# Designing a nanobody against a YjgF-like protein

The site on this YjgF-like protein from Saccharomycetales posed the problem of binding a largely polar surface. Its helices presented glutamates, glutamines, an asparagine and a tyrosine, while the adjoining loops offered backbone groups and an arginine. Water already satisfies such groups well, so a binder has to replace the hydrogen bonds it displaces. All structures and binding outcomes here were computed, not measured in the lab.

Target sequence: MSAKRSNSTITPVRTSQAPPPAASYSQAIKVNGFIYVSGQIPYTPDNKPLPEGATLAEQAEQVIQNVSNILEASNSSLNHIVKANIFLTDMQAQFGEFNQVYAKYFSEHKPARSCVAVKELPLGVPLEMEVVAVERDDTKL

Starting nanobody: QLQLVESGGGLVQAGGSMRLSCAASRNISTFPVGWHRQAPGKQRELVAKILTRSTIYADSVKGRFTISRDNTKNTVYLQMNSLKVEDTAVYYCAARDLKSGESYWGQGTQVTVSS

Predicted starting complex, target first:
Amino acid sequence: MSAKRSNSTITPVRTSQAPPPAASYSQAIKVNGFIYVSGQIPYTPDNKPLPEGATLAEQAEQVIQNVSNILEASNSSLNHIVKANIFLTDMQAQFGEFNQVYAKYFSEHKPARSCVAVKELPLGVPLEMEVVAVERDDTKL
Amino acid sequence: QLQLVESGGGLVQAGGSMRLSCAASRNISTFPVGWHRQAPGKQRELVAKILTRSTIYADSVKGRFTISRDNTKNTVYLQMNSLKVEDTAVYYCAARDLKSGESYWGQGTQVTVSS
Repeated sequence: MSAKRSNSTITPVRTSQAPPPAASYSQAIKVNGFIYVSGQIPYTPDNKPLPEGATLAEQAEQVIQNVSNILEASNSSLNHIVKANIFLTDMQAQFGEFNQVYAKYFSEHKPARSCVAVKELPLGVPLEMEVVAVERDDTKL
Repeated sequence: QLQLVESGGGLVQAGGSMRLSCAASRNISTFPVGWHRQAPGKQRELVAKILTRSTIYADSVKGRFTISRDNTKNTVYLQMNSLKVEDTAVYYCAARDLKSGESYWGQGTQVTVSS
């Protein structure tokens, strides 16, 4: 038996539980069982920065929550991430604090990871995280 | 697993104040936590949610209700001021494990606002 592959369906993902897109992009795209999540910044679902004086750790927590909320809306989870890309604006000042937060979520499930320094990020934020995940296996009823 | 126990509900006159507590059986510092309410004959609705340090409120409670958390006590609070009769409901605490996506709910606490 052979199954003829239909045209790939590209499904945008939208949730009110993460910051809305600021430009011409989707929070995530689902295709062929993969979820491609746009880079998340440490803004709240109301599209506001954290209160003044927020630490890098607190900003990393918000970024991971935004990723989690988008993945949940995509029938996925943090435990289904296969690749994480992290962008920091000051590697030496930020990497250790970021890693402490990251380990709270990814010490058991450990996706492939890149972490690089960049010159700047949108809105002057100190970090951004994008991920690729797989959809949950929900063939069970 | 994770158990959540709400407390602090009861009878209060309109215009009064009340503080609800949600005690977790273990550390929930990585869990977003929300308060929901269900009035008789209505669907359960989100009242307030705390995401790290950021908060989200239903429009009907903005300026009157405040959600906060004390991670050293594994407890989340809902301070309710300027209470109205329409705030009468069973209030539920819910926490979500961001890793798995699993949600945990308490049994609820009744808040009754009399005119």

Numbering is sequential along each chain and follows no antibody scheme. Initially, the nanobody's CDR1 touched target K104 and Y105, CDR2 lay against the helix carrying target E58 to Q65, and CDR3 reached from that helix to target S77, N79 and R136. Each variant was made from the running best and compared with it.

1. L98T/K99N/G101D changed three CDR3 residues. L98 had rested against target Q65, S68 and Y105, while K99 had touched Y105 and hydrogen-bonded through its backbone to target S77 and N79. The G101 backbone had bonded to target E72. The resulting binder was predicted to grip less firmly, and the starting design stayed. No reliable binding geometry emerged, and the loss could not be assigned to any one swap.

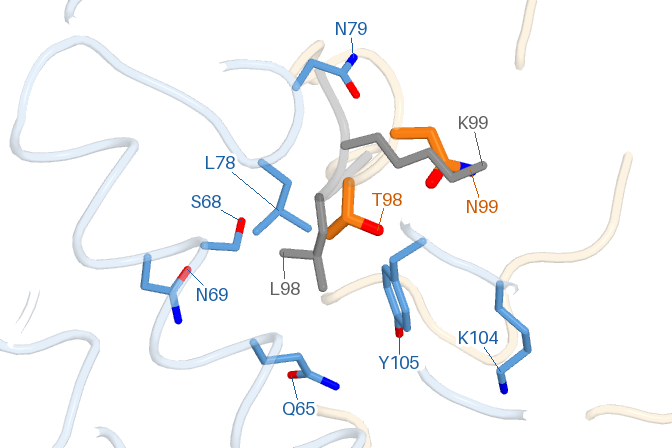
L98T and K99N laid onto the earlier pose near target Q65, S68, N79 and Y105, with old side chains gray, new ones orange and target residues blue. Dashes in these pictures mark polar contacts in a single prediction; only those that persist from model to model count as bonds in the text.

2. L98H replaced only the leucine that lay against target Q65, S68 and Y105. The computed effect was unfavorable, so leucine remained. The variant could not be placed with confidence. A polar, rigid imidazole was probably a poor substitute for an aliphatic side chain beside the tyrosine ring.

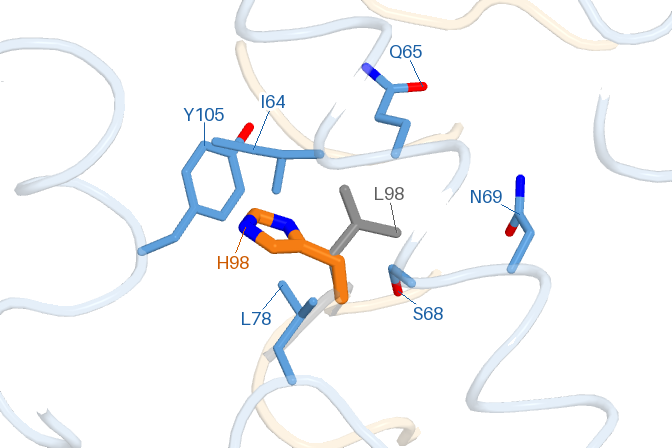
L98H laid onto the earlier pose near target Q65, S68 and Y105.

3. R53I, in CDR2, replaced an arginine that had formed a salt bridge with target E58. Predicted binding improved, and this became the running best. Isoleucine still touched E58 and also reached target P51 and A54, although binder I56 lost contact with target P45. The added nonpolar packing may have been worth more than a salt bridge competing with water.

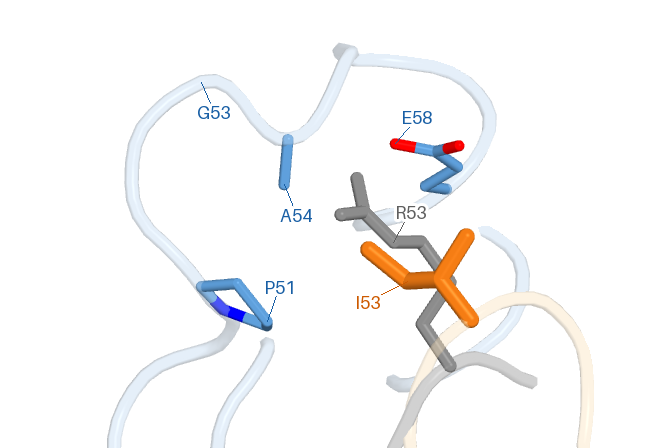
R53I with target P51, A54 and E58.

4. R96N shortened a CDR3 residue that had hydrogen-bonded to target N69. The variant was predicted to lose a great deal of affinity and was dropped. It had no dependable pose, but asparagine was plausibly too small to span the gap to the helix.

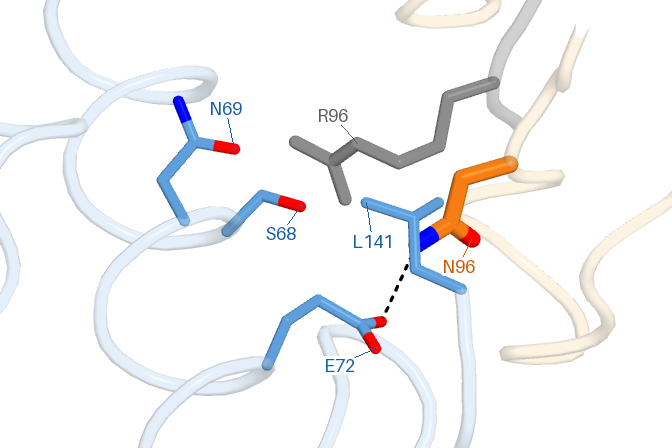
R96N with target S68, N69 and E72.

5. G101S added a small side chain where the glycine backbone had bonded to target E72. The modelled outcome was essentially no change, and glycine was kept. Serine touched E72 and bonded to the backbone of target S76, while binder P32 and R96 gained contact with target Q65 and E72, respectively. There seemed to be room for serine, though the extra contacts brought no clear benefit.

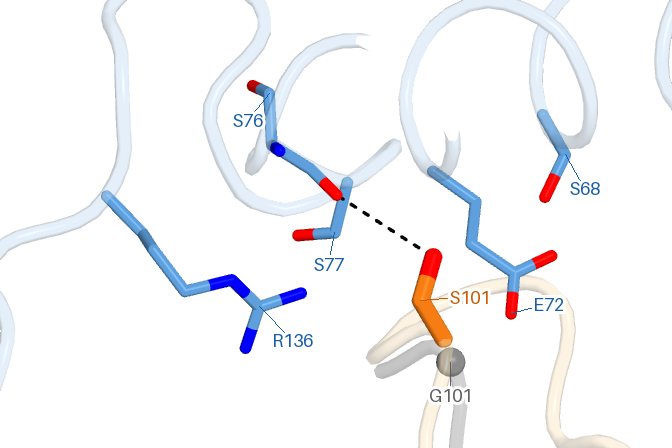
G101S with target E72, S76 and S77.

6. G101R put a long, positive side chain on the same glycine beside target E72. This yielded a binder expected to grip far less firmly, and it was discarded. No convincing pose was found. Arginine may have crowded the loop or been repelled by nearby target R136.

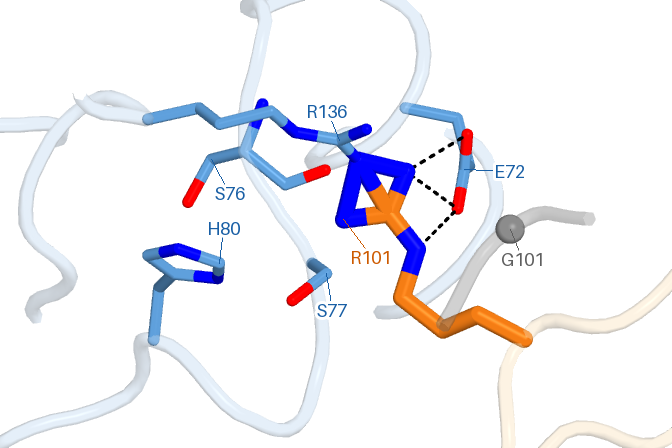
G101R with target E72, S77 and R136.

7. S54Y replaced a CDR2 serine that had hydrogen-bonded to target Q62. It had no appreciable effect on predicted binding, so serine stayed. The ring lay against target T44 and P45 instead, apparently trading a hydrogen bond for packing of similar value.

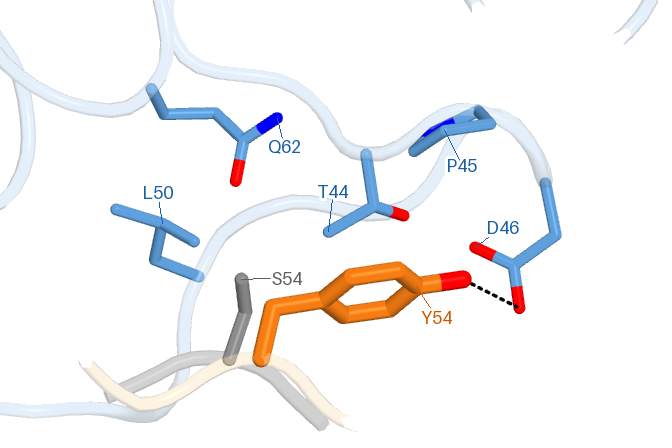
S54Y with target T44, P45 and Q62.

8. K99N, now on its own, changed the lysine that lay against target Y105 and bonded through its backbone to target S77, L78 and N79. Predicted binding deteriorated sharply, and lysine was retained. The binder's placement became uncertain. Asparagine lacks lysine's long hydrocarbon stem, which probably rested on the tyrosine and helped hold the backbone in register.

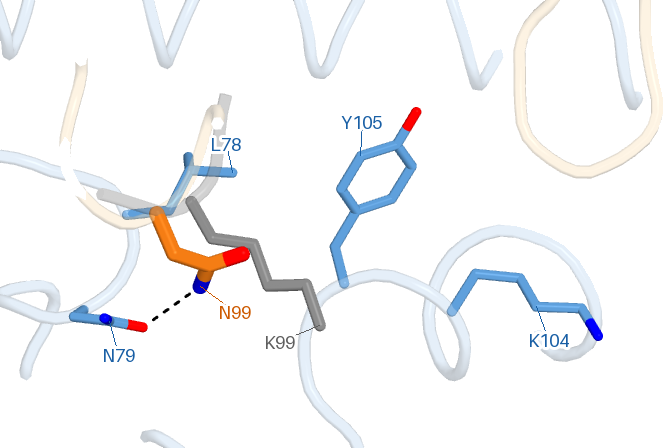
K99N with target L78, N79 and Y105.

9. P32R, in CDR1, replaced a proline that had only grazed target Q65. The variant was predicted to gain affinity and became the running best, carrying R53I with it. Arginine hydrogen-bonded to target N69. Its reach likely put an underused position to work, and its charge may have suited the neighborhood of target E72.

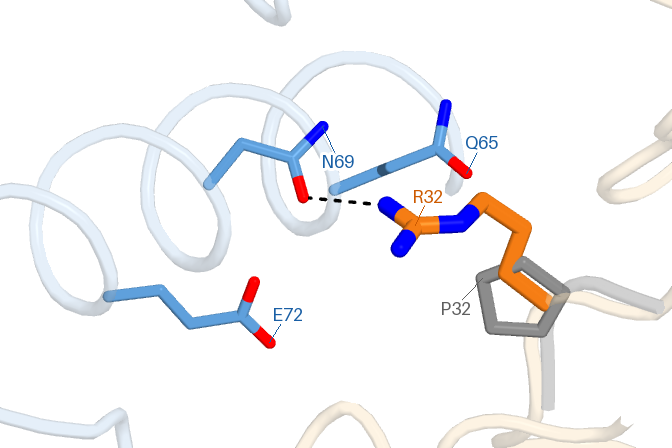
P32R with target Q65, N69 and E72.

10. L51K introduced a charge where the CDR2 leucine had lain against target E61 and Q65. The computed outcome was a decline, and the swap was set aside. Lysine touched only Q65. Binder T52 and I53 gained contacts, but the bonds from binder K49 to target Q17 and from binder S54 to target Q62 disappeared. Partly burying a charge without a salt bridge was probably costly.

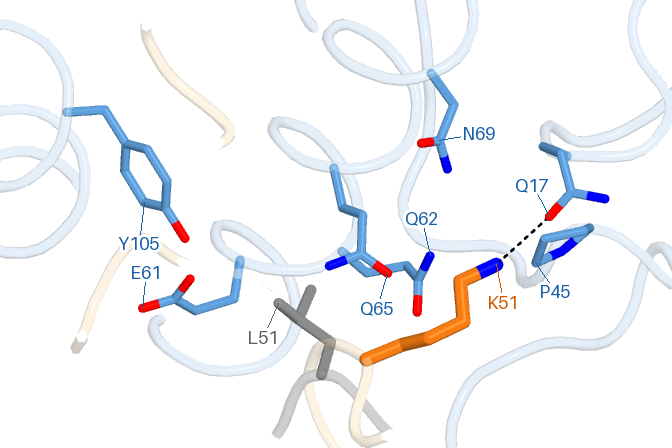
L51K with target Q17, E61, Q62 and Q65.

11. G101L enlarged a glycine that by now only brushed target E72 and R136. The resulting binder was modelled as gripping less firmly, so glycine stayed. Leucine contacted target E72 and S77, and binder R32 gained a salt bridge to E72, but CDR2 lost contacts with target E61 and Q62. Taken with the serine and arginine results, this suggested that bulk here disturbed the binder's seating.

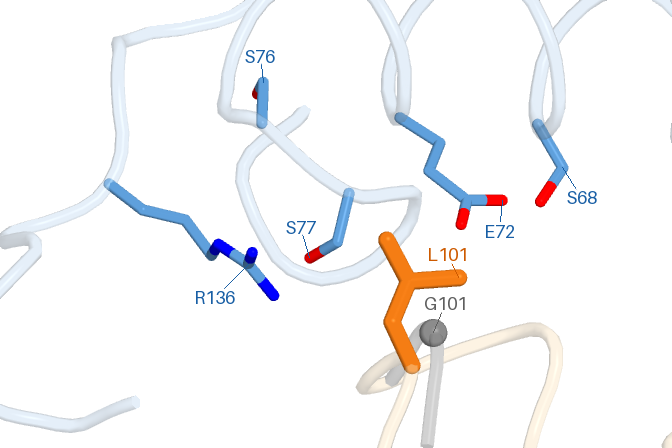
G101L with target E72, S77 and R136.

12. S100M changed a CDR3 serine whose backbone had bonded to target R136. The predicted effect was unfavorable, and serine remained. Methionine kept that bond and touched target N79, but contacts rearranged elsewhere, and binder K99 lost its backbone pairing with target L78. Accommodating the larger side chain may have pulled the loop out of register.

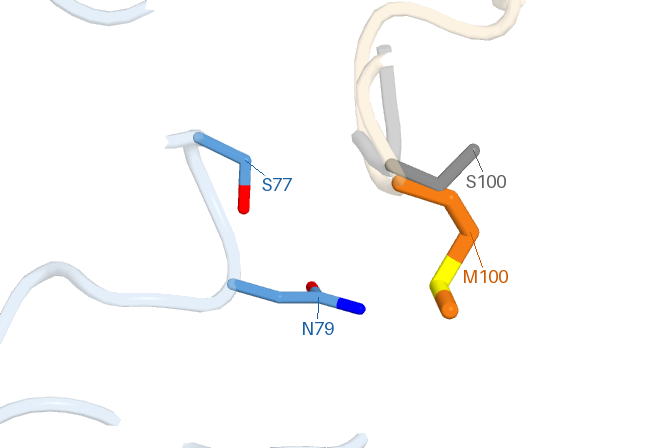
S100M with target S77 and N79.

13. S54G removed the side chain that had bonded to target Q62. Computed binding deteriorated, and the swap was not kept. Glycine made no lasting contact. Although binder T52 and I53 found new partners, binder L51 came away from target E61 and Q65, and binder K49 from target Q17. Since tyrosine had been tolerated, the position seemed to need some side chain to engage the target or restrain CDR2.

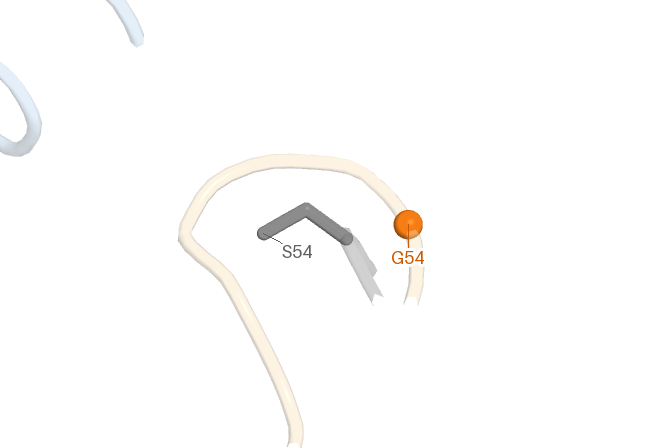
S54G with the old binder laid onto the new pose and no target residue close enough to draw.

14. K99E reversed the charge of the lysine that lay on target Y105 and paired with the backbone of target L78 and N79. The variant was expected to lose affinity heavily and was dropped. It settled into no trustworthy pose. A carboxylate probably sat badly against the aromatic ring and nearby backbone carbonyls.

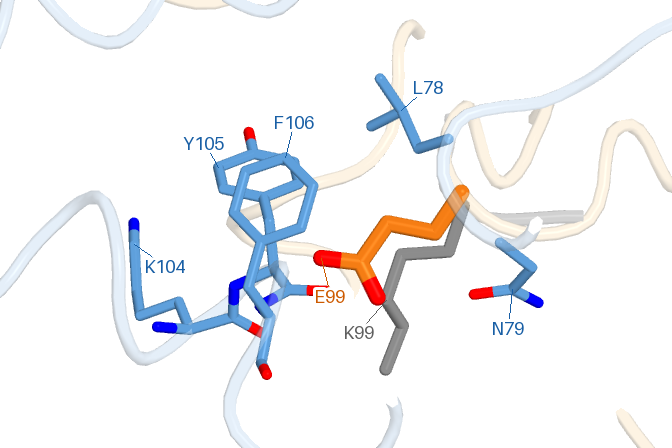
K99E laid onto the earlier pose near target L78, N79, K104 and Y105.

15. L51Y put an aromatic ring in place of the leucine touching target E61 and Q65. The predicted outcome was an improvement, and the swap joined P32R and R53I in the running best. Tyrosine lay along target Q65 and N69 and hydrogen-bonded to N69. The pose shifted: binder R32 formed a salt bridge with target E72, binder T52 bonded to target E61, and binder S54 switched from target Q62 to Q65, while binder I53 left target P51 and A54. A flat ring with a hydroxyl likely suited these amides, though the repositioning may also have contributed.

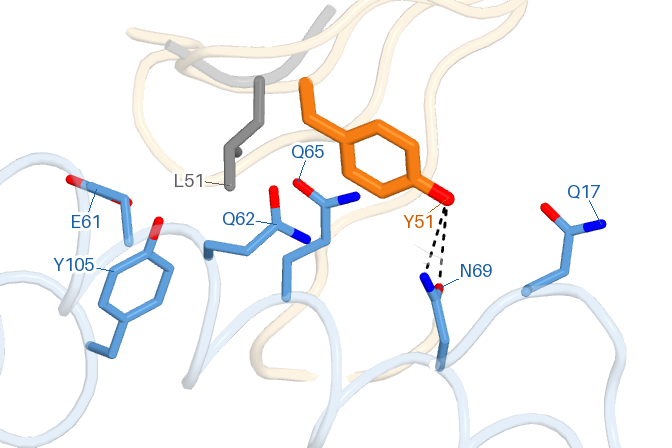
L51Y with target E61, Q65 and N69.

16. K99Q substituted a neutral, fairly long side chain for the lysine on target Y105. This gave a binder predicted to grip less firmly, so lysine stayed. Glutamine still touched Y105 and bonded to its backbone, but the pairing with target L78 was lost. The milder penalty than with asparagine or glutamate suggested that both length and charge mattered.

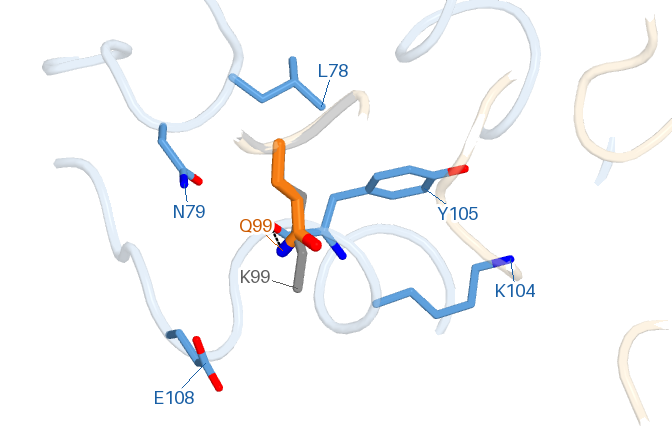
K99Q with target L78, N79, Y105 and E108.

17. R96Y replaced an arginine that now formed a salt bridge with target E72 but also sat near the like charge of target R136. The computed effect was about neutral, and the running best was unchanged. Tyrosine stayed against E72, and relief of repulsion may have offset the lost bridge. Unlike asparagine, it was evidently large enough to reach the helix, although binder R32 now also engaged E72.

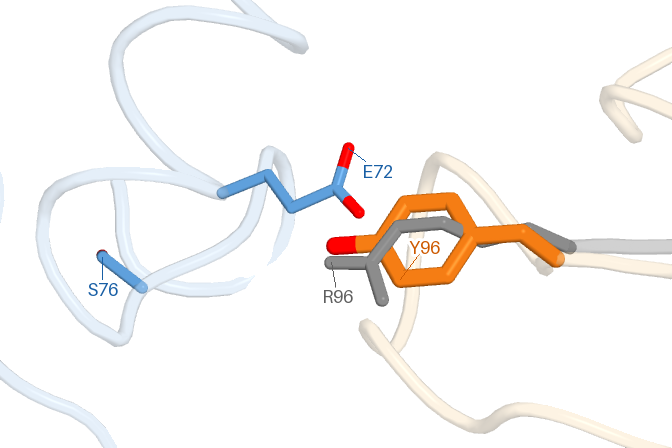
R96Y with target E72 and S76.

18. S54N/R96Y/E102D combined swaps in CDR2 and CDR3. S54 had bonded to target Q65, while R96 and E102 had formed salt bridges with target E72 and R136, respectively. Predicted binding improved, and all three were kept. N54 bonded to both target Q62 and Q65, Y96 rested on target E72, and D102 preserved the bridge to target R136. Binder T52 lost its hydrogen bond to target E61. R96Y alone had been neutral, so the gain presumably involved the other swaps or their combination, but none could be credited individually.

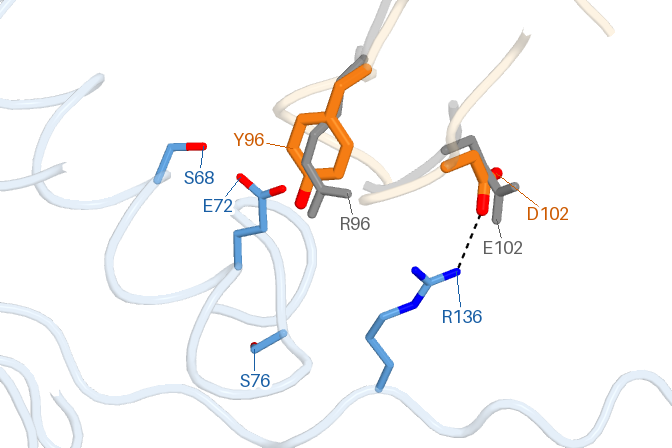
R96Y and E102D with target S68, E72, S76 and R136.

The best design overall carried P32R/L51Y/R53I/S54N/R96Y/E102D. It was predicted to bind far better than the starting nanobody, with a confidently modelled interface.

Final nanobody: QLQLVESGGGLVQAGGSMRLSCAASRNISTFRVGWHRQAPGKQRELVAKIYTINTIYADSVKGRFTISRDNTKNTVYLQMNSLKVEDTAVYYCAAYDLKSGDSYWGQGTQVTVSS

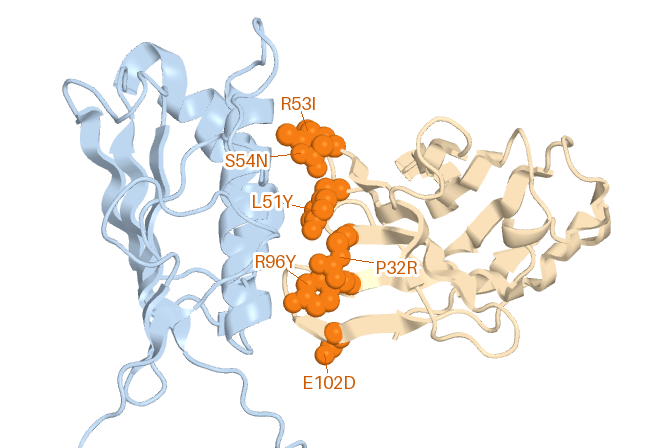
The whole final complex, with the target pale blue, the binder pale orange and side chains that differ from the start as orange spheres.

Along the target helix from E58 to E72, the predictions favored a mixture of packing and hydrogen bonding. That meant arginine at binder position 32 to reach target N69 or E72, tyrosine at 51 against target Q65 and N69, and nonpolar isoleucine at 53, even beside target E58. Binder position 54 did best with a side chain that touched the target, and 96 with a large one, either arginine or tyrosine.

In the rest of CDR3, the predictions favored preserving the backbone pairing with target L78 and N79. The binder did so with leucine at 98, lysine at 99 against target Y105, and small residues at 100 and 101, while an acidic residue at 102 faced target R136. The choices to avoid, as modelled, were lysine at binder position 51, glycine at 54, asparagine at 96, histidine at 98, an amide or acid at 99, and bulk at 100 or 101.